# Mutating a helical minibinder against Peptidase M15

This site on Peptidase M15 posed a problem of mixed chemistry: exposed aromatic rings lay among acidic, basic and small polar groups. An 80-residue minibinder had to cover the nonpolar surfaces while leaving the polar ones with water or a suitable partner. All structures and binding effects described here were computed, and none was measured.

Target sequence: MRLSKNFTLKELIKSDTAVRKGINNNPNEDHIESLERLCTNILQPVRDHFGKVVSVSSGFRSGELCIAIGSSLNSQHADGQAADFEIFGVSNREVADWIVDNLNFDQCILEYHKPEEPNSGWVHCSYKNDEENRREYLRAFRDANGRTVYQKEYSKTTGPSKEDINNSLMEG

Starting binder sequence: MKTELEKALEEFKEKYRQGDIEGAYFALKSYINEYEIYGGDDFPSDSDGTAKIIEILMKALNNGDFDFVLKLFEEFLKLR

This is the structural model for those sequences.
Amino acid sequence: MRLSKNFTLKELIKSDTAVRKGINNNPNEDHIESLERLCTNILQPVRDHFGKVVSVSSGFRSGELCIAIGSSLNSQHADGQAADFEIFGVSNREVADWIVDNLNFDQCILEYHKPEEPNSGWVHCSYKNDEENRREYLRAFRDANGRTVYQKEYSKTTGPSKEDINNSLMEG
Amino acid sequence: MKTELEKALEEFKEKYRQGDIEGAYFALKSYINEYEIYGGDDFPSDSDGTAKIIEILMKALNNGDFDFVLKLFEEFLKLR
């Protein structure tokens, strides 16, 4: 089943971890609709802009797969709303910044990316719908104790928006 | 029995020698990404050694030095 010009359902549900662990990773109809919106609004525009293959490492994750990998059952991957991906020859920062600057998205996370290593980590991006999308840009890294920490991130091209500046001044 | 890192390096070697540069890259990168999430399946006992190897491999991948990755893998096999 084709979800957009360059993306199929098969590649959005593919999981090497599920295969290694013998787990079925099967979406329902609602998950497939969410994956179609994700492909149409995020992955296909990214593919069109960069003109390069988008390597999807993780898309939909069934509840069983989430449990097996220690991921939250509340993960947007479990709803078919998120994908993890990279582009060979394009830094993860550049891909994430372009998404944030040009697309309507729910959450974009620069996962475990080290600035001195352009290809480190990966991009996580989610899409809900035009009304509910948060446009939240984060980076994830491990602190000195090995715990994952999330911080607000800003595009190097456009920087923080007026809303971002106002939110930081109000202190959370 | 082969570790997950060893399986990834074997896939890297096969694909690189076939001229499939992108396939070789993601064979190893997929393992590195999984290590970042979970600390590596089957890999808890030598975390310091593994972390060093992964750092070296990631730097080599970033620089496109795939011949060095093969050399490192062959030296790794000699130490087993």
């Amino acid at each position: 089943m084709r979800l957009s010009k360059n993306f199929t359902l098969k590649e959005l549900i593919k999981s090497d971890t599920a295969v290694r662990k013998g787990i079925n990773n099967n979406p329902n109809e609602d998950h497939i609709e969410s994956l179609e919106r994700l492909c149409t609004n995020i992955l296909q525009p990214v593919r069109d802009h960069f003109g390069k293959v988008v390597s999807v490492s993780s898309g939909f994750r069934s509840g069983e797969l989430c449990i097996a990998i220690g991921s939250s059952l509340n993960s947007q991957h479990a709803d078919g709303q998120a994908a993890d991906f990279e582009i060979f020859g394009v830094s993860n920062r550049e891909v994430a910044d372009w998404i944030v600057d040009n697309l309507n998205f729910d959450q974009c996370i620069l996962e475990y990316h080290k600035p001195e290593e352009p290809n480190s980590g990966w991009v996580h991006c989610s899409y809900k719908n035009d009304e509910e999308n948060r446009r939240e840009y984060l980076r994830a890294f491990r602190d000195a104790n090995g715990r994952t920490v999330y911080q607000k991130e800003y595009s190097k091209t456009t920087g923080p928006s007026k809303e971002d500046i106002n939110n930081s001044l109000m202190e959370g | 029995m082969k570790t997950e890192l060893e399986k990834a390096l074997e896939e890297f070697k096969e694909k690189y020698r076939q001229g499939d540069i992108e396939g070789a890259y993601f064979a190893l990168k997929s393992y590195i990404n999984e290590y970042e999430i979970y600390g590596g399946d089957d890999f808890p006992s030598d975390s310091d050694g593994t972390a060093k190897i992964i750092e070296i491999l990631m730097k080599a991948l970033n620089n496109g030095d795939f011949d060095f990755v093969l050399k490192l893998f062959e030296e790794f096999l000699k130490l087993r």

Each variant was compared with the parent sequence, meaning the best design up to that point.

## 1. Y25M+K29T+I37M

In binder helix 2, Tyr25 rested on target Phe88, Lys29 formed a salt bridge with target Glu86, and Ile37 lay against target Trp122. Predicted binding was far weaker with these mutations, and the starting design remained the parent. The variant could not be placed reliably, so loss of the ring and salt bridge was only a plausible explanation.

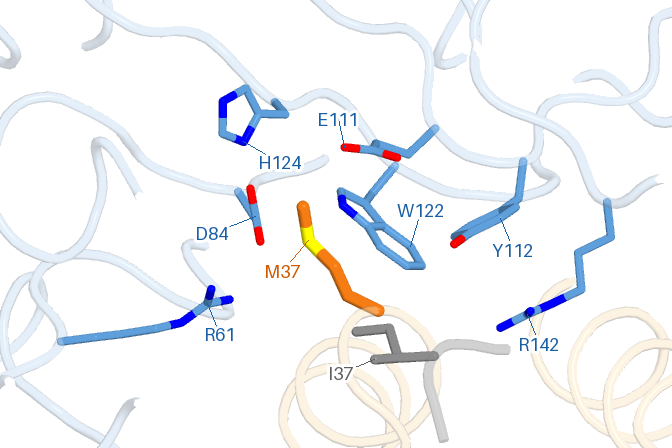
I37M near target Tyr112, Trp122 and Arg142, with the old side chain gray, the new one orange and target residues blue. The close-ups each come from a single predicted structure, whose polar contacts are dashed; the discussion ignores those that don't recur across predictions.

## 2. I37F+N62H

Binder Ile37 touched target Trp122, while Asn62, in binder helix 3, hydrogen-bonded to target Asn119. Predicted affinity was essentially unchanged, and neither mutation was kept. Phe37 additionally reached target Ile69 and Tyr112, and His62 engaged target Glu117, Asn119 and Ser120. These broader contacts did not explain the flat result.

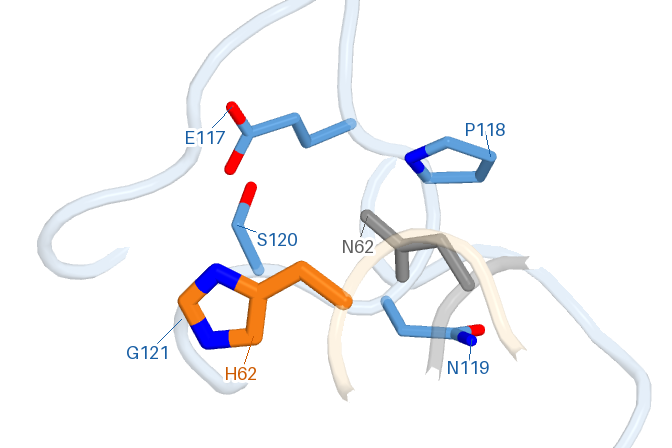
N62H beside the target loop from Glu117 to Gly121.

## 3. E4D+K7F+I37K

In binder helix 1, Glu4 paired with target Arg20 and Lys7 had no steady partner; binder Ile37 still met target Trp122. The variant was predicted to bind more tightly and became the parent sequence.

Asp4 kept the salt bridge, and Phe7 made no steady contact. Lys37 lay along target Tyr112 and Trp122, where its long hydrocarbon stem may have suited the rings. However, it also approached the like-charged target Arg61, as binder Glu11 did target Asp16, leaving the source of the gain unclear.

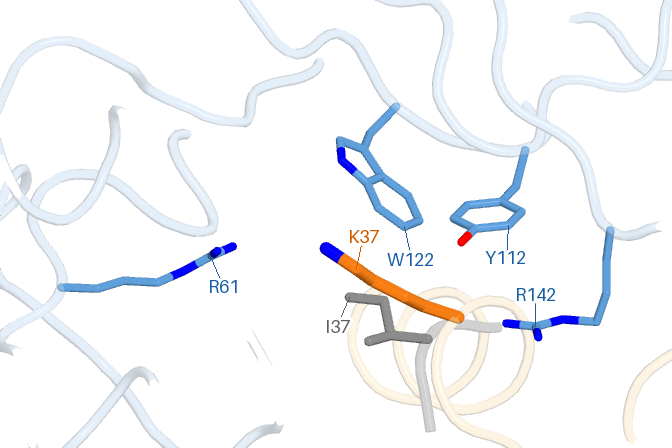
I37K among target Arg61, Tyr112, Trp122 and Arg142.

## 4. F26L+N33G+E36Q

Binder Phe26 covered target Ser55, Glu86 and Phe88. Binder Asn33 hydrogen-bonded to Glu86 and touched target Trp122, while binder Glu36 met target Tyr112. Replacing them gave a far poorer predicted binder, which was discarded. No dependable complex emerged, but removing the ring and putting flexible glycine in the helix could both have been costly.

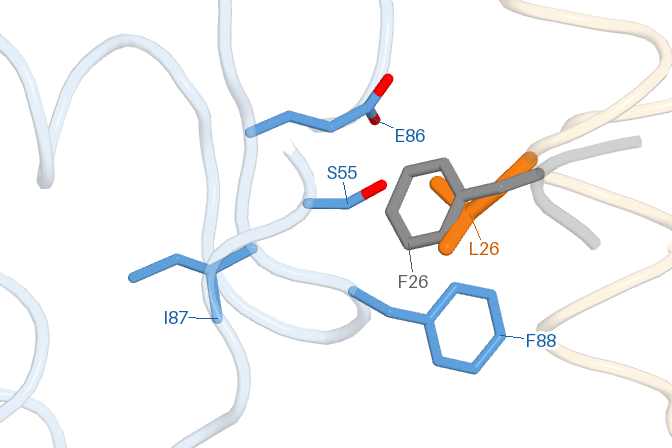
F26L near target Ser55, Glu86 and Phe88.

## 5. Y38F+N62I

Binder Tyr38 leaned on target Ile69, and binder Asn62 hydrogen-bonded to target Asn119. Predicted affinity was higher, and both mutations were carried forward.

Phe38 contacted target Arg61, Ile69, Gly70 and Ser71. Ile62 fitted against target Glu117, Asn119 and Ser120, with a backbone hydrogen bond to Asn119. Binder Lys37 traded its proximity to Arg61 for a salt bridge with target Glu111 and a hydrogen bond to target Tyr150. Better packing and charge pairing probably outweighed the contacts that binder Lys29 and Met58 lost with Asn119, though neither mutation was tested alone.

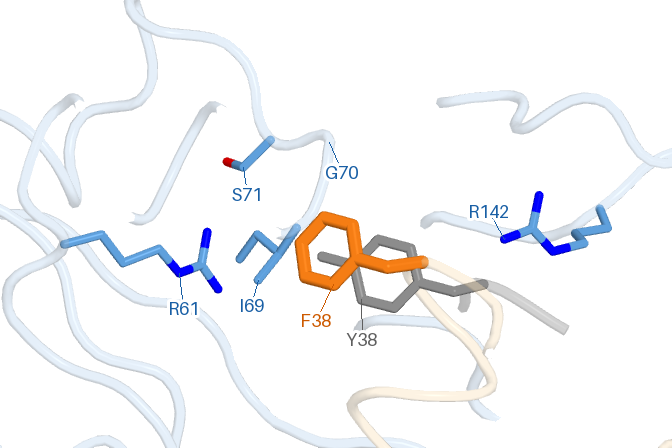
Y38F beside target Arg61, Ile69, Gly70 and Ser71.

## 6. I32L+E36Q+D41Y

Binder Ile32 and Asp41 had no steady target contacts; binder Glu36 touched target Tyr112 and bonded through its backbone to target Arg142. Predicted binding was stronger, making this the new parent sequence.

The contacts did not show why. Gln36 kept the same partners, Leu32 and Tyr41 found none, and binder Lys37 lost its bond to target Tyr150. Shedding negative charge may have helped near a site bearing several glutamates.

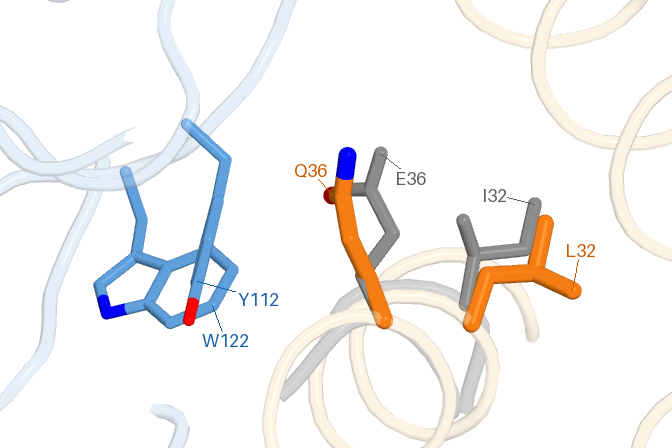
E36Q+I32L with target Tyr112 and Trp122.

## 7. K29E+F38L+D42S

Binder Lys29 paired with target Glu86, binder Phe38 covered the patch around target Ile69, and binder Asp42 grazed target Gly70. The variant was predicted to bind much more weakly and was dropped. Its position on the target was uncertain, although reversing the charge facing Glu86 would be expected to turn attraction into repulsion.

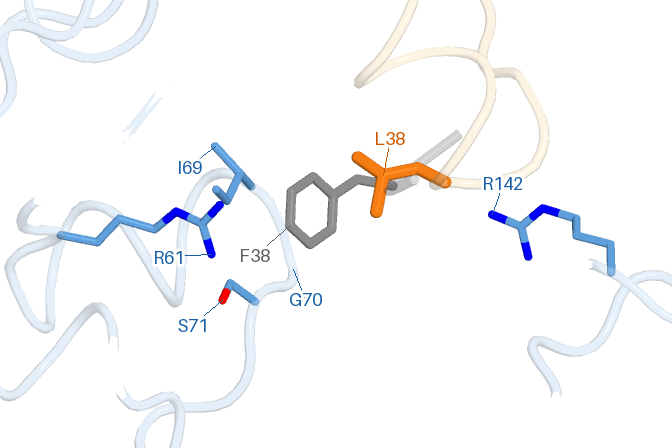
F38L, with the variant superimposed on the parent's pose, near target Arg61, Ile69, Gly70 and Ser71.

## 8. F26Q+K37L

Binder Phe26 lay across target Ser55, Glu86 and Phe88, and binder Lys37 formed a salt bridge with target Glu111. Predicted affinity was far lower, so the parent stood. Gln26 retained only Ser55, while Leu37 still touched target Tyr112 and Trp122 but could not pair with Glu111. Lost aromatic packing, lost charge pairing or both probably accounted for the drop.

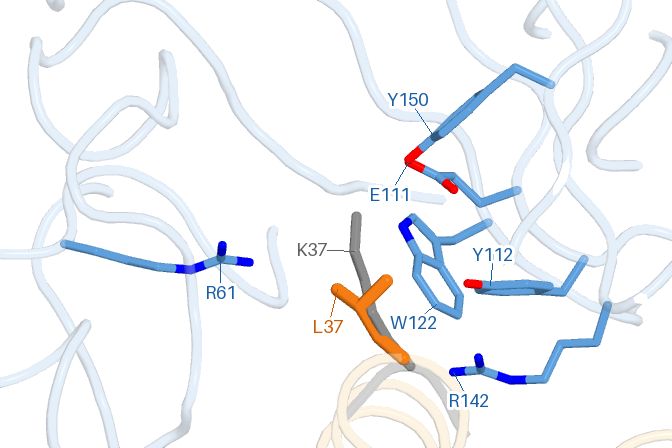
K37L among target Glu111, Tyr112, Trp122 and Arg142.

## 9. Y25F+K29R+N33F

Binder Tyr25 touched target Phe88, while binder Lys29 and Asn33 converged on target Glu86. The result was a much poorer predicted binder and was set aside. With no trustworthy arrangement to inspect, one possibility was that the bulkier Arg29 and Phe33 crowded Glu86, to which phenylalanine could offer no hydrogen bond.

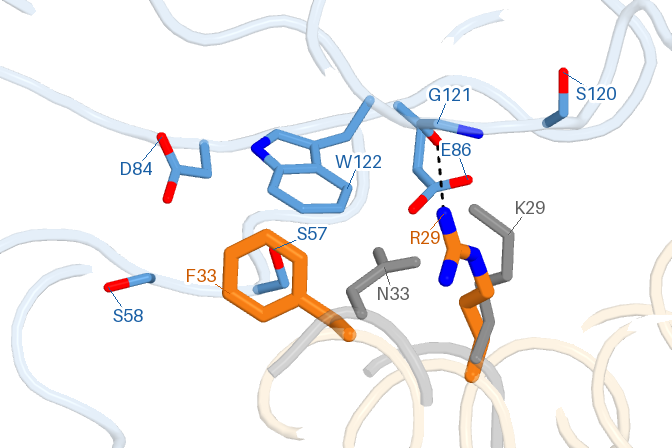
N33F+K29R near target Glu86, Gly121 and Trp122.

## 10. N33E+E34R+K59Q

Binder Asn33 and Glu34 hydrogen-bonded to target Glu86 and Thr17, respectively, and binder Lys59 brushed target Glu117. Predicted binding was far weaker, and the parent was retained.

Glu33 put negative charge beside Glu86, a likely penalty, and Arg34 only skimmed target Asp16 and Thr17. New interactions, including a hydrogen bond from Gln59 to Glu117 and a salt bridge from binder Asp42 to target Arg20, apparently could not compensate.

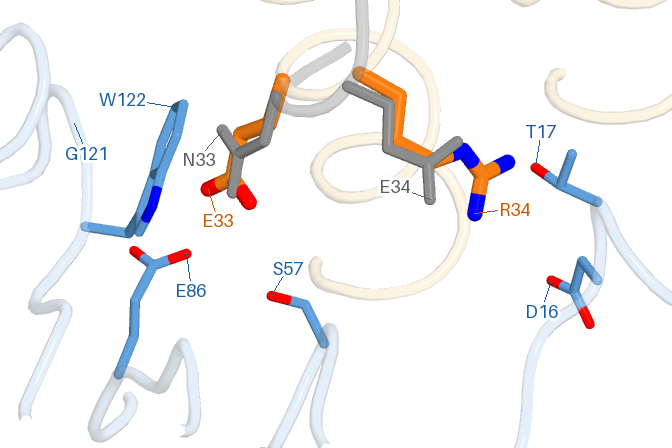
N33E+E34R with target Asp16, Thr17, Glu86 and Trp122.

## 11. S30D+G64L

Binder Ser30 lightly touched target Ser57, and Gly64, in a binder loop, had no steady partner. The variant was predicted to bind about as tightly as the parent and was not adopted. Leu64 reached target Phe88, while Asp30 settled against Ser57 but approached target Glu86. Added packing and charge repulsion may have cancelled out.

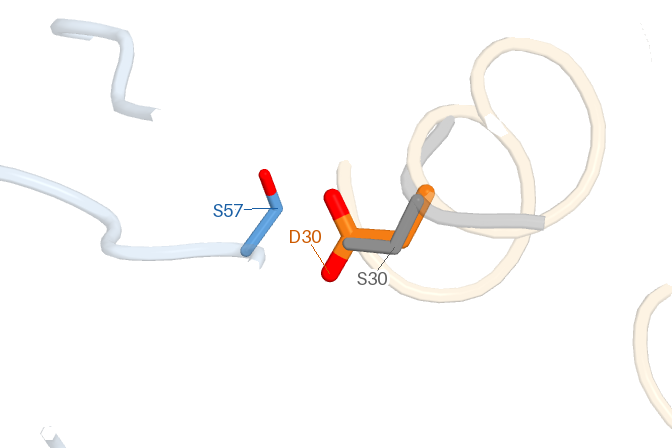
S30D beside target Ser57.

## 12. Y25F+F26L

The binder's Tyr25 and Phe26 both pressed against target Phe88. Predicted affinity was much lower, and the mutations were rejected.

Phe25 kept Phe88 and added target Asn119, but Leu26 no longer reached Phe88. Binder Lys29 also lost its packing against target Glu86, and binder Ile62 its backbone bond to Asn119. As in variant 8, the missing ring at position 26 was a likely contributor.

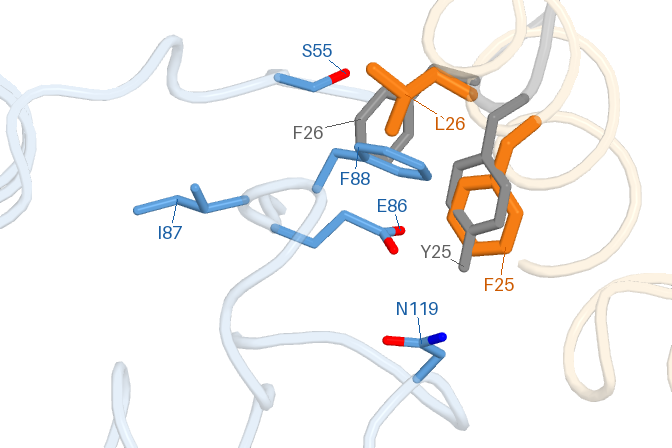
F26L+Y25F near target Ser55, Glu86, Phe88 and Asn119.

## 13. D4E+Y25Q+N33L

Binder Asp4 paired with target Arg20, binder Tyr25 met target Phe88, and binder Asn33 bonded to target Glu86. This combination was predicted to bind far more weakly and went no further. Its binding mode was unresolved. Leucine resembles asparagine in size but lacks the amide, so a lost hydrogen bond may have mattered, as may the missing Tyr25 ring.

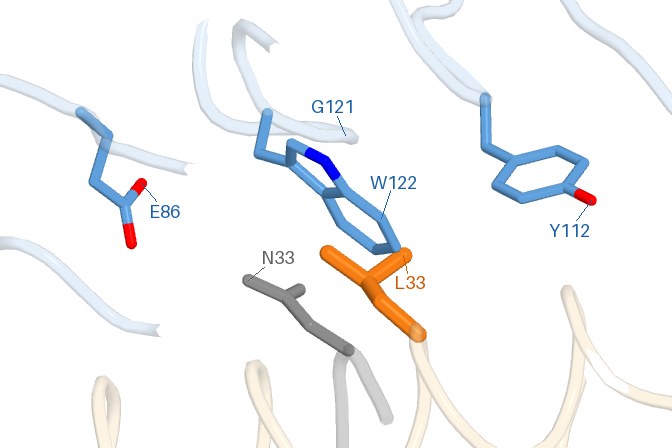
N33L near target Glu86, Tyr112, Gly121 and Trp122.

## 14. F26P+F38L+I62L

Binder Phe26, Phe38 and Ile62 occupied the patches around target Phe88, Ile69 and Asn119, respectively. Predicted binding was much weaker, leaving the parent in place. New contacts could not be assigned with confidence. Proline, which lacks a backbone amide hydrogen, may have distorted helix 2 and compounded the loss of both rings.

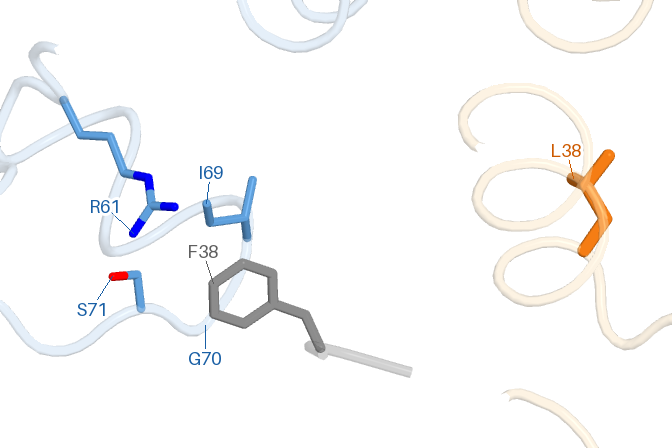
F38L, with the variant overlaid on the parent's pose, beside target Arg61, Ile69, Gly70 and Ser71.

## 15. F7L+N33D+E34A

In this parent, binder Phe7 rested on target Arg20, while binder Asn33 and Glu34 bonded to target Glu86 and Thr17, respectively. The variant was a far poorer predicted binder and was not kept.

Leu7 scarcely reached Arg20, and Ala34 had no steady contact. Asp33 faced Glu86 with a like charge, as binder Lys37 now did target Arg61. Repulsion at position 33 probably contributed, echoing variant 10.

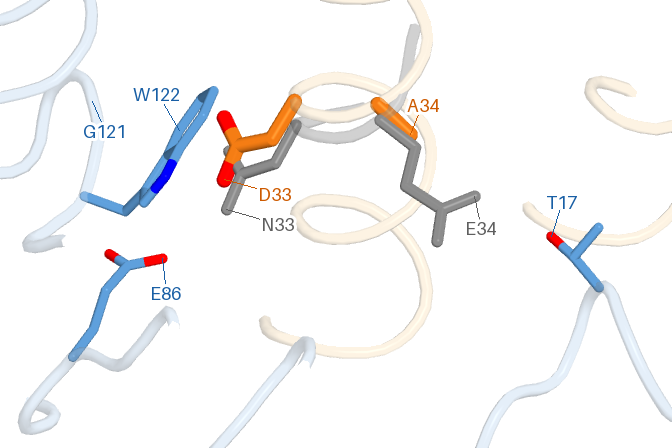
N33D+E34A with target Thr17, Glu86 and Trp122.

## What the target wants from a binder

Variant 6 was the best design, a far better predicted binder than the start. It carried E4D+K7F+I32L+E36Q+I37K+Y38F+D41Y+N62I, and its interface was modelled with confidence.

Final binder sequence: MKTDLEFALEEFKEKYRQGDIEGAYFALKSYLNEYQKFGGYDFPSDSDGTAKIIEILMKALINGDFDFVLKLFEEFLKLR

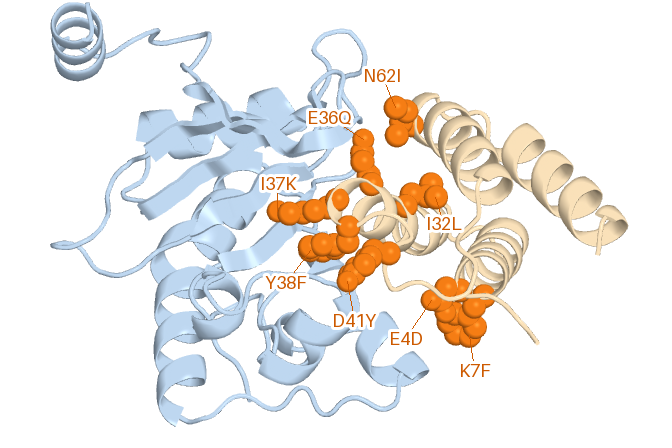
The final complex, with the target pale blue, the binder pale orange and side chains that differ from the start as orange spheres.

The predictions favored an interface carried by binder helix 2, although no mutation was tested alone. Its core placed aromatic Tyr25 and Phe26 against target Phe88, with positive Lys29 and the neutral amide of Asn33 serving target Glu86. Farther along, binder Lys37 offered a long stem to target Tyr112 and Trp122 and a charge to target Glu111, while binder Phe38 supplied a ring for the target's Ile69 patch. At the edges, the favored design set nonpolar Ile62 against the target's Asn119 loop and acidic Asp4 beside target Arg20.

The predictions argued against replacing binder Phe26, Lys29 or Asn33, since every variant that did so had far lower predicted affinity. They also disfavored acids facing target Glu86 from positions 29 or 33, although one at position 30 was tolerated alongside G64L. Extra contacts alone did not ensure stronger predicted binding.